# Shaping an antibody against holo-[acyl-carrier-protein] synthase

A tryptophan sits among the helices and loops of this site on bacterial holo-[acyl-carrier-protein] synthase, with greasy side chains and several charged ones for neighbours. The binder is an antibody Fv. Every structure and outcome here is a computer prediction of binding, and none has been measured.

Target: MIKGIGVDIIDIPRIKKMISGEGRFVEKIYSQNEIRYCQSKYRKEVHYAARFAAKEAFFKALGTGWRYGMKWQDISVEHDELGKPEIKLTGKTLENFNKNQCSHIHLSITHTKEYAAAVVVIE

Starting antibody: VH: EVQLVQSGAEVKKPGASVKVSCKASGYTFTDYEISWVRQAPGQRLEWMGYINPKNGKTKYNEKFTGRVTITRDTSASTAYMELSSLRSEDTAVYYCARTFPTVRGAPDYDVYYWGQGTLVTVSS VL: DIQMTQSPSSLSASVGDRVTITCRASQDIFIFLNWYQQKPGKAPKLLLYYASSLKSGVPSRFSGSGSGTDYTLTISSLQPEDFATYFCQQYLSAEETFGGGTKVEIK

Here is the predicted structure of the unmutated complex.
Amino acid sequence: MIKGIGVDIIDIPRIKKMISGEGRFVEKIYSQNEIRYCQSKYRKEVHYAARFAAKEAFFKALGTGWRYGMKWQDISVEHDELGKPEIKLTGKTLENFNKNQCSHIHLSITHTKEYAAAVVVIE
Amino acid sequence: EVQLVQSGAEVKKPGASVKVSCKASGYTFTDYEISWVRQAPGQRLEWMGYINPKNGKTKYNEKFTGRVTITRDTSASTAYMELSSLRSEDTAVYYCARTFPTVRGAPDYDVYYWGQGTLVTVSS
Amino acid sequence: DIQMTQSPSSLSASVGDRVTITCRASQDIFIFLNWYQQKPGKAPKLLLYYASSLKSGVPSRFSGSGSGTDYTLTISSLQPEDFATYFCQQYLSAEETFGGGTKVEIK
């Protein structure tokens, strides 16, 4: 049973500008696993943008907005054994996810040359 | 528990210098940046600069460039802020604060801790 | 640098009132915002960090929300000890900046 759906689209050039600064944006928004993954890629900005969009889509699907102590790094885009991207939760975000009796998170990511988009379905 | 303990109040004449200390305890000193902030009477808080205690790198608010020096002694877990060429408008309470992690992977939550403040009065 | 605009600059309220204070940043600060309480002659006291995370020991009548450029501090039922000045601080950048404050006074 679907409890929420969220979608987000983000400018890749906007993310490229933010990640090329002093580095505090990257370290504040992304988990260490996400940073290691994205830094290994040729077009880093595409992968950072996709993860940003996934986090936003997740918060939209959850429906609470940014409150209750939830943090960007609580939402980590990782990969399953087949290489498919999936969301792992920690911290207060995981606590609120469980409190709302949510059980599964489905993630799909796509991009063009200039935009990244993500859709999240929570059940 | 994280604590930042600052040196005591100072009274200075115009043209002098002041050096305020900030002794840290309850955590690994080199794992977090130390910022210095001041508050003149009736004014908003004003950022002065920071130090990365791991490597000694500093950054200063342009307003204070040339008059502010921030240093640290890692063996004493202590940061210092020195303000030179004091003027009456430098009368303020000066705070140190622990701010951002210096290392990758350090927790990025509940990181801010303030010292108790040091009143510096500049008068003729 | 990132400018923080706080409103109102002051307000008068009674015990039991709901109080709302806002901060607007000149650019997206990605929820890297602290809220402080400051009483005359005292160091700032952290109330909320990361926009909505309640500092340990702070009463639950204090709450925060917001994203992007717009952030809100709410006191759900004002108590006598809550008459103070409140201000925000962004910490996305090393050059941290502070709001001008909101003085909450007894009506």

Numbering runs sequentially along each chain, without an antibody numbering scheme. Each trial mutates the best design so far and is compared with it.

## 1. What do heavy-chain K59R and light-chain Y50W do?

Heavy-chain K59, in CDR-H2, forms a salt bridge with target E22. Light-chain Y50, in CDR-L2, lies against target K71 and hydrogen-bonds to the W72 backbone.

Result: The pair comes out far behind in the prediction. The antibody has no reliable placement, so its contacts cannot be read. Either larger side chain might crowd the interface.

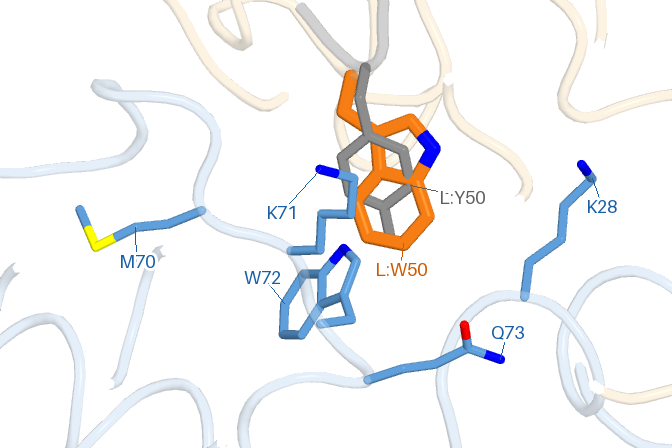
Light-chain Y50W, overlaid on the earlier pose near target K28, K71 and W72, with the old side chain gray, the new one orange and target residues blue. Throughout, dashed lines are the polar contacts of just the one model drawn; only those that persist from model to model count as bonds in the text.

## 2. How do heavy-chain R104G and light-chain S93Y fare?

Heavy-chain R104, in CDR-H3, pairs with the charge of target E27. Light-chain S93, in CDR-L3, has no lasting target contact.

Result: Again the prediction puts the variant far behind, without a trustworthy pose. Glycine may loosen its loop, or tyrosine may lack room.

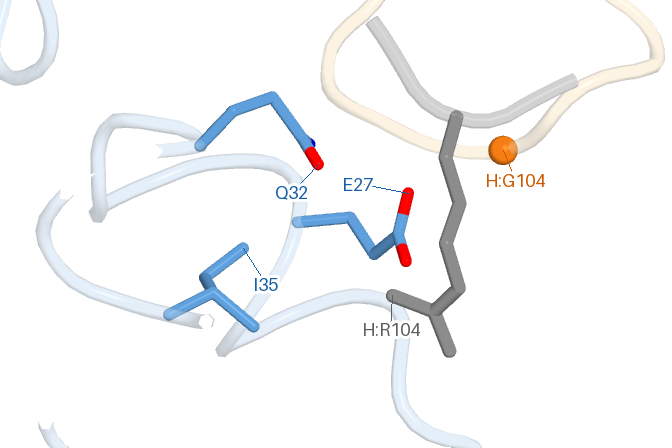
Heavy-chain R104G, overlaid on the earlier pose near target E27, Q32 and I35.

## 3. What about heavy-chain K59N with light-chain S93L?

These replace the lysine that bridges to target E22 and the same unengaged serine.

Result: This design comes out behind. Neutral asparagine only grazes target E22, while leucine brushes M18 and R24. The pose shifts, and light-chain F30 loses its backbone hydrogen bond to target W72. The missing salt bridge may contribute.

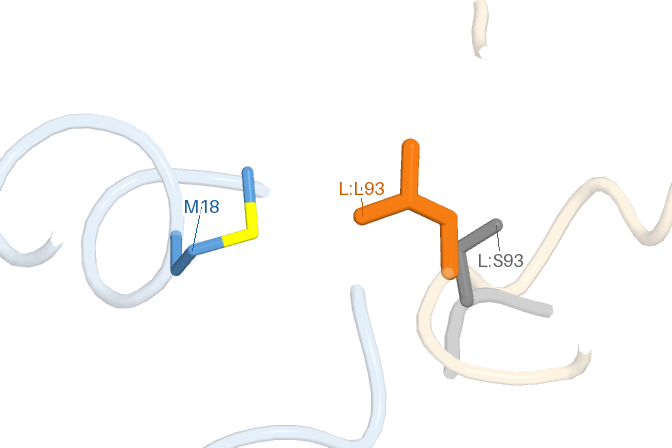
Light-chain S93L near target M18, with the old binder overlaid on the new pose.

## 4. What follows from heavy-chain F100H and light-chain S52H?

Heavy-chain F100, in CDR-H3, rests against target R24 and K28. Light-chain S52, in CDR-L2, touches target R67 and hydrogen-bonds to the G69 backbone.

Result: The variant comes out ahead in the prediction, and both mutations are kept. Heavy-chain H100 stays against target R24 and hydrogen-bonds to K28. Light-chain H52 lies along target W66 and R67, bonding to their backbones. Histidine offers both a flat ring and polar nitrogens, which plausibly suits these partly polar surfaces.

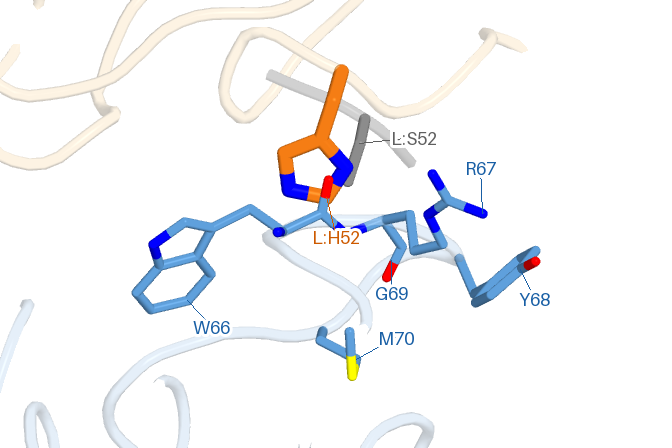
Light-chain S52H beside target W66, R67 and G69.

## 5. What happens with light-chain F32W and Y91F?

Light-chain F32, in CDR-L1, nestles against target K28, I29 and W72. Light-chain Y91, in CDR-L3, also leans on target K28.

Result: The pair lands far behind. Tryptophan keeps target K28 and W72 but loses I29, and phenylalanine makes a backbone hydrogen bond to K28. These modest changes hardly explain the drop, though the larger ring or the missing hydroxyl could disturb the loops.

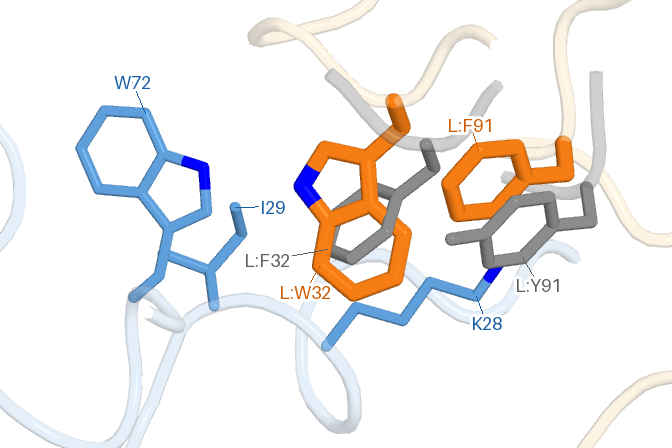
Light-chain F32W and Y91F beside target K28, I29 and W72.

## 6. Where do light-chain F32L and H52S lead?

Light-chain F32 touches target K28, I29 and W72, while light-chain H52 bonds to the target's W66 and R67 backbone.

Result: The prediction is about level, so neither is kept. Leucine touches only target K28, but light-chain I31 picks up W72. Serine hydrogen-bonds to target R67. Neither ring seems essential, although opposing effects could cancel.

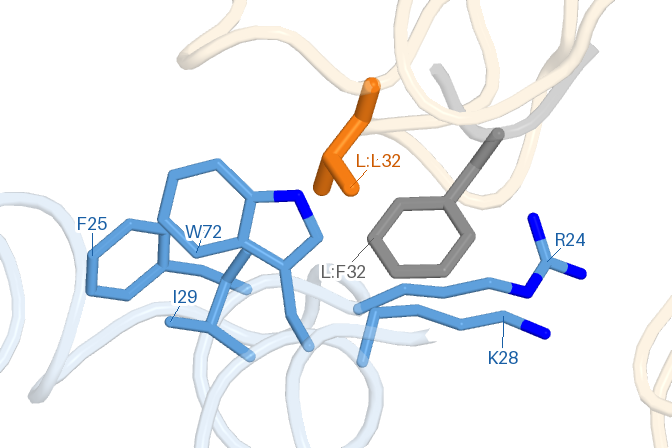
Light-chain F32L near target K28, I29 and W72.

## 7. How do heavy-chain R104L and light-chain I31R compare?

Heavy-chain R104 now touches and hydrogen-bonds to target Q32. Light-chain I31, in CDR-L1, rests on target W66.

Result: Together they come out behind. Leucine stays against target Q32, and arginine finds a salt bridge with target E56. However, light-chain F30 loses its hydrogen bond to target W72, and light-chain F32 leaves that tryptophan. A new charge may unsettle this aromatic patch.

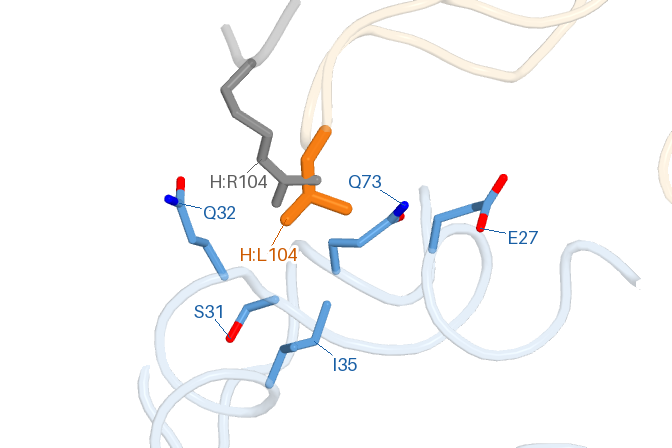
Heavy-chain R104L near target E27, Q32 and I35.

## 8. And heavy-chain R104L with light-chain F32L?

The arginine bonded to target Q32 and the phenylalanine against target K28, I29 and W72 both become leucine.

Result: This combination comes out ahead and becomes the best design so far. Heavy-chain L104 skims target Q32, and light-chain L32 touches K28. Heavy-chain H100 gains a hydrogen bond to target R24, heavy-chain D108 a salt bridge with K28, and light-chain I31 contact with W72, though light-chain D28 loses its bridge to R14. Smaller side chains may let their neighbours settle. This also points to light-chain I31R as the likelier burden in trial 7.

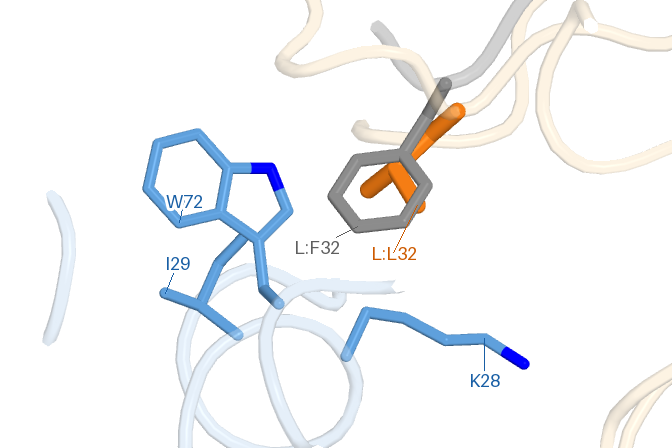
Light-chain F32L beside target K28, I29 and W72.

## 9. What do light-chain Y50L and A94M change?

Light-chain Y50 lies against target K71. Light-chain A94, in CDR-L3, just reaches target E22 and G23.

Result: The design is neither clearly ahead nor behind, and is set aside. Leucine preserves the contact with target K71, suggesting a ring is optional there. Methionine spreads over target E22, G23 and R24 with no net predicted gain.

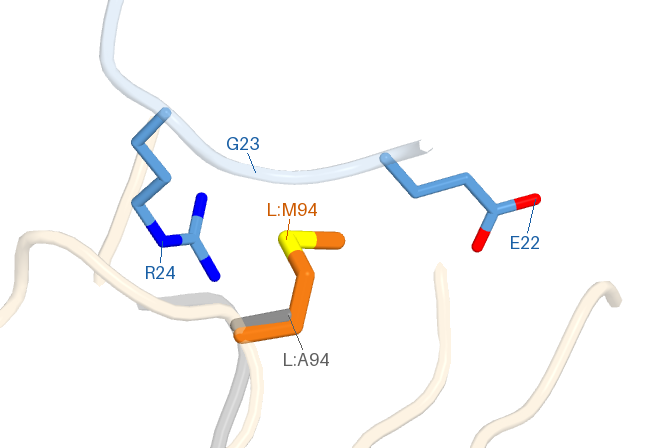
Light-chain A94M beside target E22, G23 and R24.

## 10. What is the effect of heavy-chain E33G and light-chain E96Q?

Both glutamates, in CDR-H1 and CDR-L3 respectively, form salt bridges with target R24.

Result: The variant falls far behind, with no dependable pose. Neither replacement is charged, so the antibody probably loses its anchorage on that arginine.

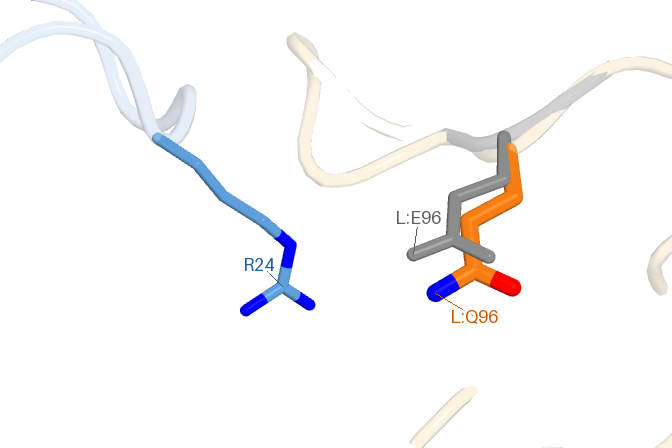
Light-chain E96Q, overlaid on the earlier pose near target R24.

## 11. How do heavy-chain Y50W and light-chain S53Y perform?

Heavy-chain Y50, in CDR-H2, is at the fringe of target R24. Light-chain S53, in CDR-L2, hydrogen-bonds to the target's G69 backbone.

Result: The prediction places them behind. Tryptophan still only grazes target R24. Tyrosine trades the hydrogen bond for contact with target W66, M70 and K71, while light-chain F30 parts from W72 and light-chain I31 from W66. The added bulk may push CDR-L1 out of place.

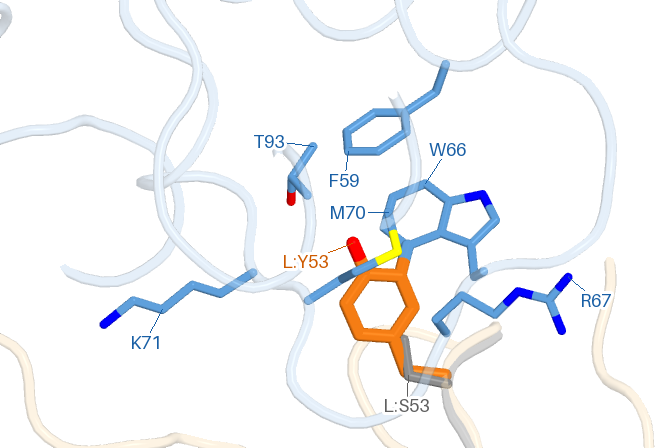
Light-chain S53Y near target W66, M70 and K71, with the old binder overlaid on the new pose.

## 12. What comes of light-chain L54F and E96R?

Light-chain L54, in CDR-L2, brushes target Y68. Light-chain E96 bridges to target R24.

Result: This pair comes out far behind. Phenylalanine settles against target Y68, but arginine puts positive charge beside target R24 and K28. The pose shifts, breaking the bonds from heavy-chain K59 to target E22 and from light-chain F30 to W72. Charge repulsion is the likely cause.

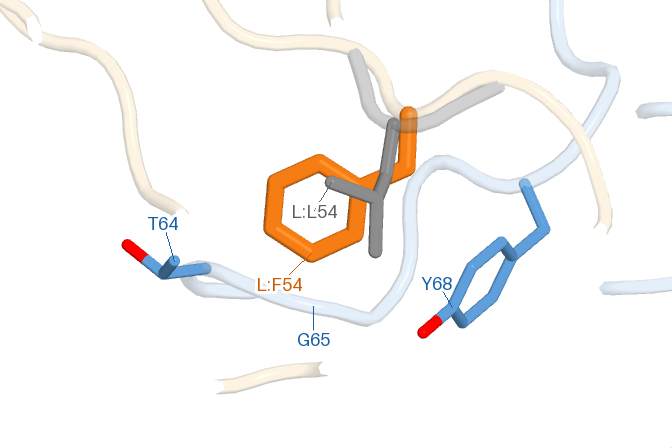
Light-chain L54F near target G65 and Y68, with the old binder overlaid on the new pose.

## 13. What about heavy-chain Y50R and light-chain S53D?

The tyrosine makes glancing contact with target R24, and the serine bonds to the target's G69 backbone.

Result: They come out ahead in the prediction, and both carry forward. Aspartate keeps the G69 bond and adds contact with target Y68, perhaps suiting a loop that also holds positive R67 and K71. Arginine sits near the like charge of target R24, so the contacts show no benefit from it, though nearby antibody glutamates may offset the repulsion.

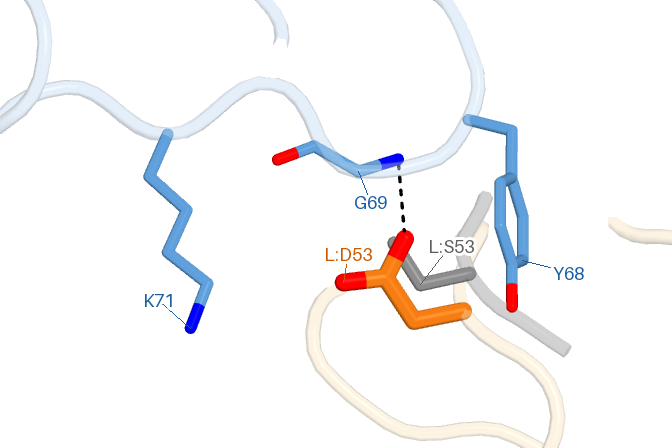
Light-chain S53D beside target Y68, G69 and K71.

## 14. What do light-chain F30Y and I31W do?

Light-chain F30 sits among target M18, F25, I29, F52 and W72, its backbone bonded to W72. Light-chain I31 touches target W66 and W72.

Result: The prediction is essentially unchanged, and neither is adopted. Tyrosine keeps most of the pocket, giving up target M18 and hydrogen-bonding to R14. Tryptophan meets target F59, R67 and W72. The patch appears to accept larger aromatics without rewarding them.

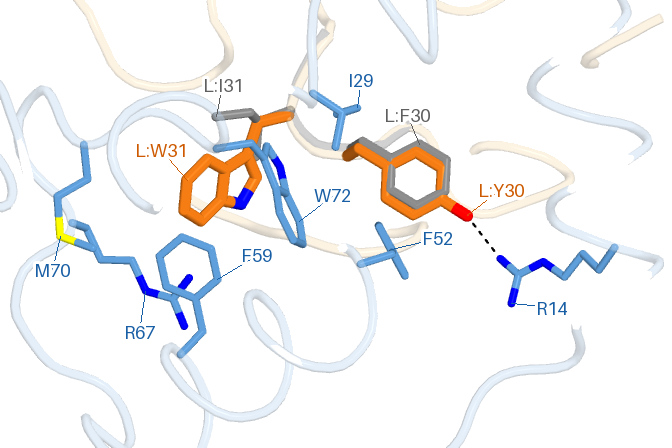
Light-chain F30Y and I31W among target R14, F52, F59 and W72.

## 15. How do heavy-chain H100Y and Y109Q fare?

Heavy-chain H100 hydrogen-bonds to target R24 and K28. Heavy-chain Y109, also in CDR-H3, lightly touches target K71.

Result: The variant comes out behind. Tyrosine rests on target R24 and K28 without those bonds, and glutamine makes a backbone hydrogen bond to K28. Light-chain E96 loses its bridge to target R24, so a disturbed network around that arginine may be responsible.

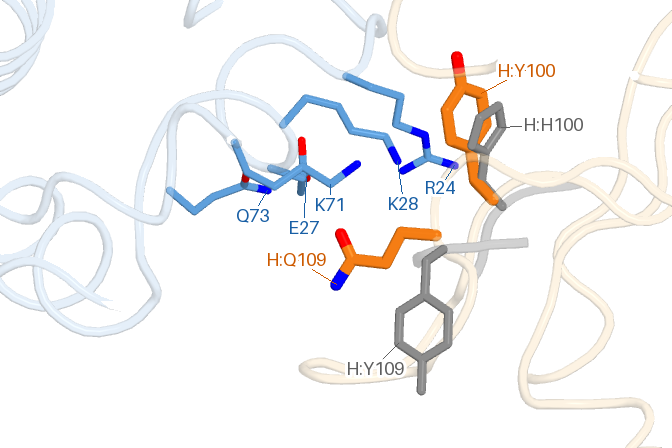
Heavy-chain H100Y and Y109Q near target R24, K28 and K71.

## 16. What happens with light-chain S93N and E96M?

Light-chain S93 now makes a backbone hydrogen bond to target R24, the salt-bridge partner of light-chain E96.

Result: The prediction leaves this design far behind. Asparagine merely brushes target G23, methionine finds no stable partner, and heavy-chain H100 loses its bond to R24. As in trials 10 and 12, removing the glutamate is the leading suspect.

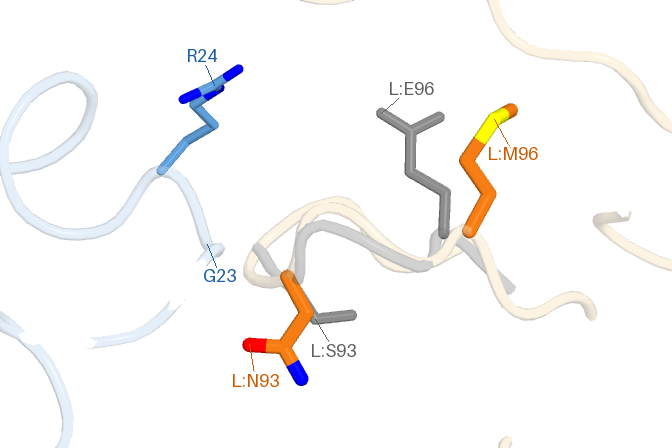
Light-chain S93N and E96M near target G23 and R24.

## 17. Where do heavy-chain G105N and light-chain L92T lead?

Heavy-chain G105, in CDR-H3, skims target Q32. Light-chain L92, in CDR-L3, rests on target F25 and bonds backbone to backbone with R24.

Result: They come out far behind. Asparagine makes no lasting contact. Threonine keeps the backbone bond but swaps target F25 for M18, and the light chain loses bonds to W72 and G69. Either lost hydrophobic packing or a stiffer CDR-H3 could be responsible.

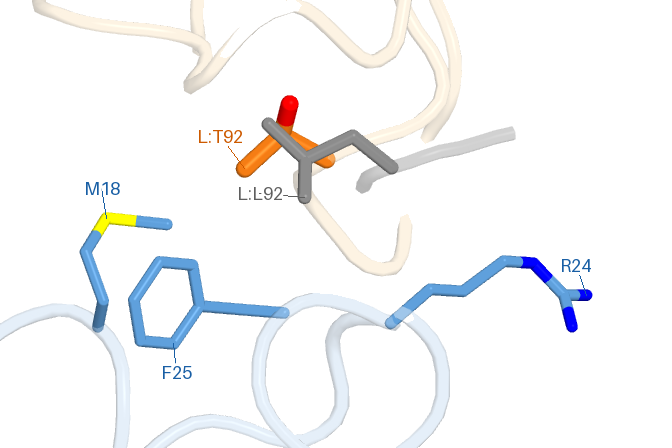
Light-chain L92T near target M18, R24 and F25.

## What does this target want from a binder?

The best design overall comes from trial 13, combining heavy-chain Y50R, F100H and R104L with light-chain F32L, S52H and S53D. It comes out far ahead of the start in the prediction, with a confidently modelled interface.

Final antibody: VH: EVQLVQSGAEVKKPGASVKVSCKASGYTFTDYEISWVRQAPGQRLEWMGRINPKNGKTKYNEKFTGRVTITRDTSASTAYMELSSLRSEDTAVYYCARTHPTVLGAPDYDVYYWGQGTLVTVSS VL: DIQMTQSPSSLSASVGDRVTITCRASQDIFILLNWYQQKPGKAPKLLLYYAHDLKSGVPSRFSGSGSGTDYTLTISSLQPEDFATYFCQQYLSAEETFGGGTKVEIK

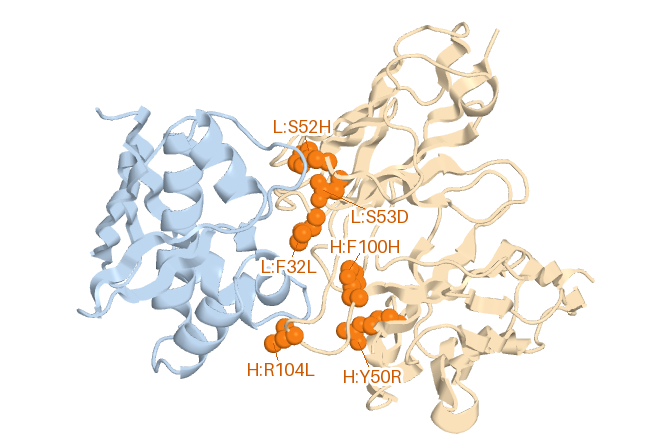
The whole final complex, with the target pale blue, the binder pale orange and side chains that differ from the start as orange spheres.

Mutations came in pairs, so individual roles remain inferences. The predictions favor acidic partners for target R24, at heavy-chain E33 and especially light-chain E96. They also favor a hydrogen-bonding histidine at heavy-chain 100, between target R24 and K28. Heavy-chain D108 and K59 supply opposite charges for target K28 and E22.

Around target W72, they favor an aromatic at light-chain 30, an uncharged hydrophobic residue at 31 and a modest one at 32, with light-chain L92 against target F25. A small polar residue at light-chain 53 suits the target's G69 backbone.

The combinations to avoid, on these predictions, remove the charge at light-chain 96, put arginine at light-chain 31, or add bulk at light-chain 32 or 53. New contacts seem to be worth little when they cost the hold on target R24 or W72.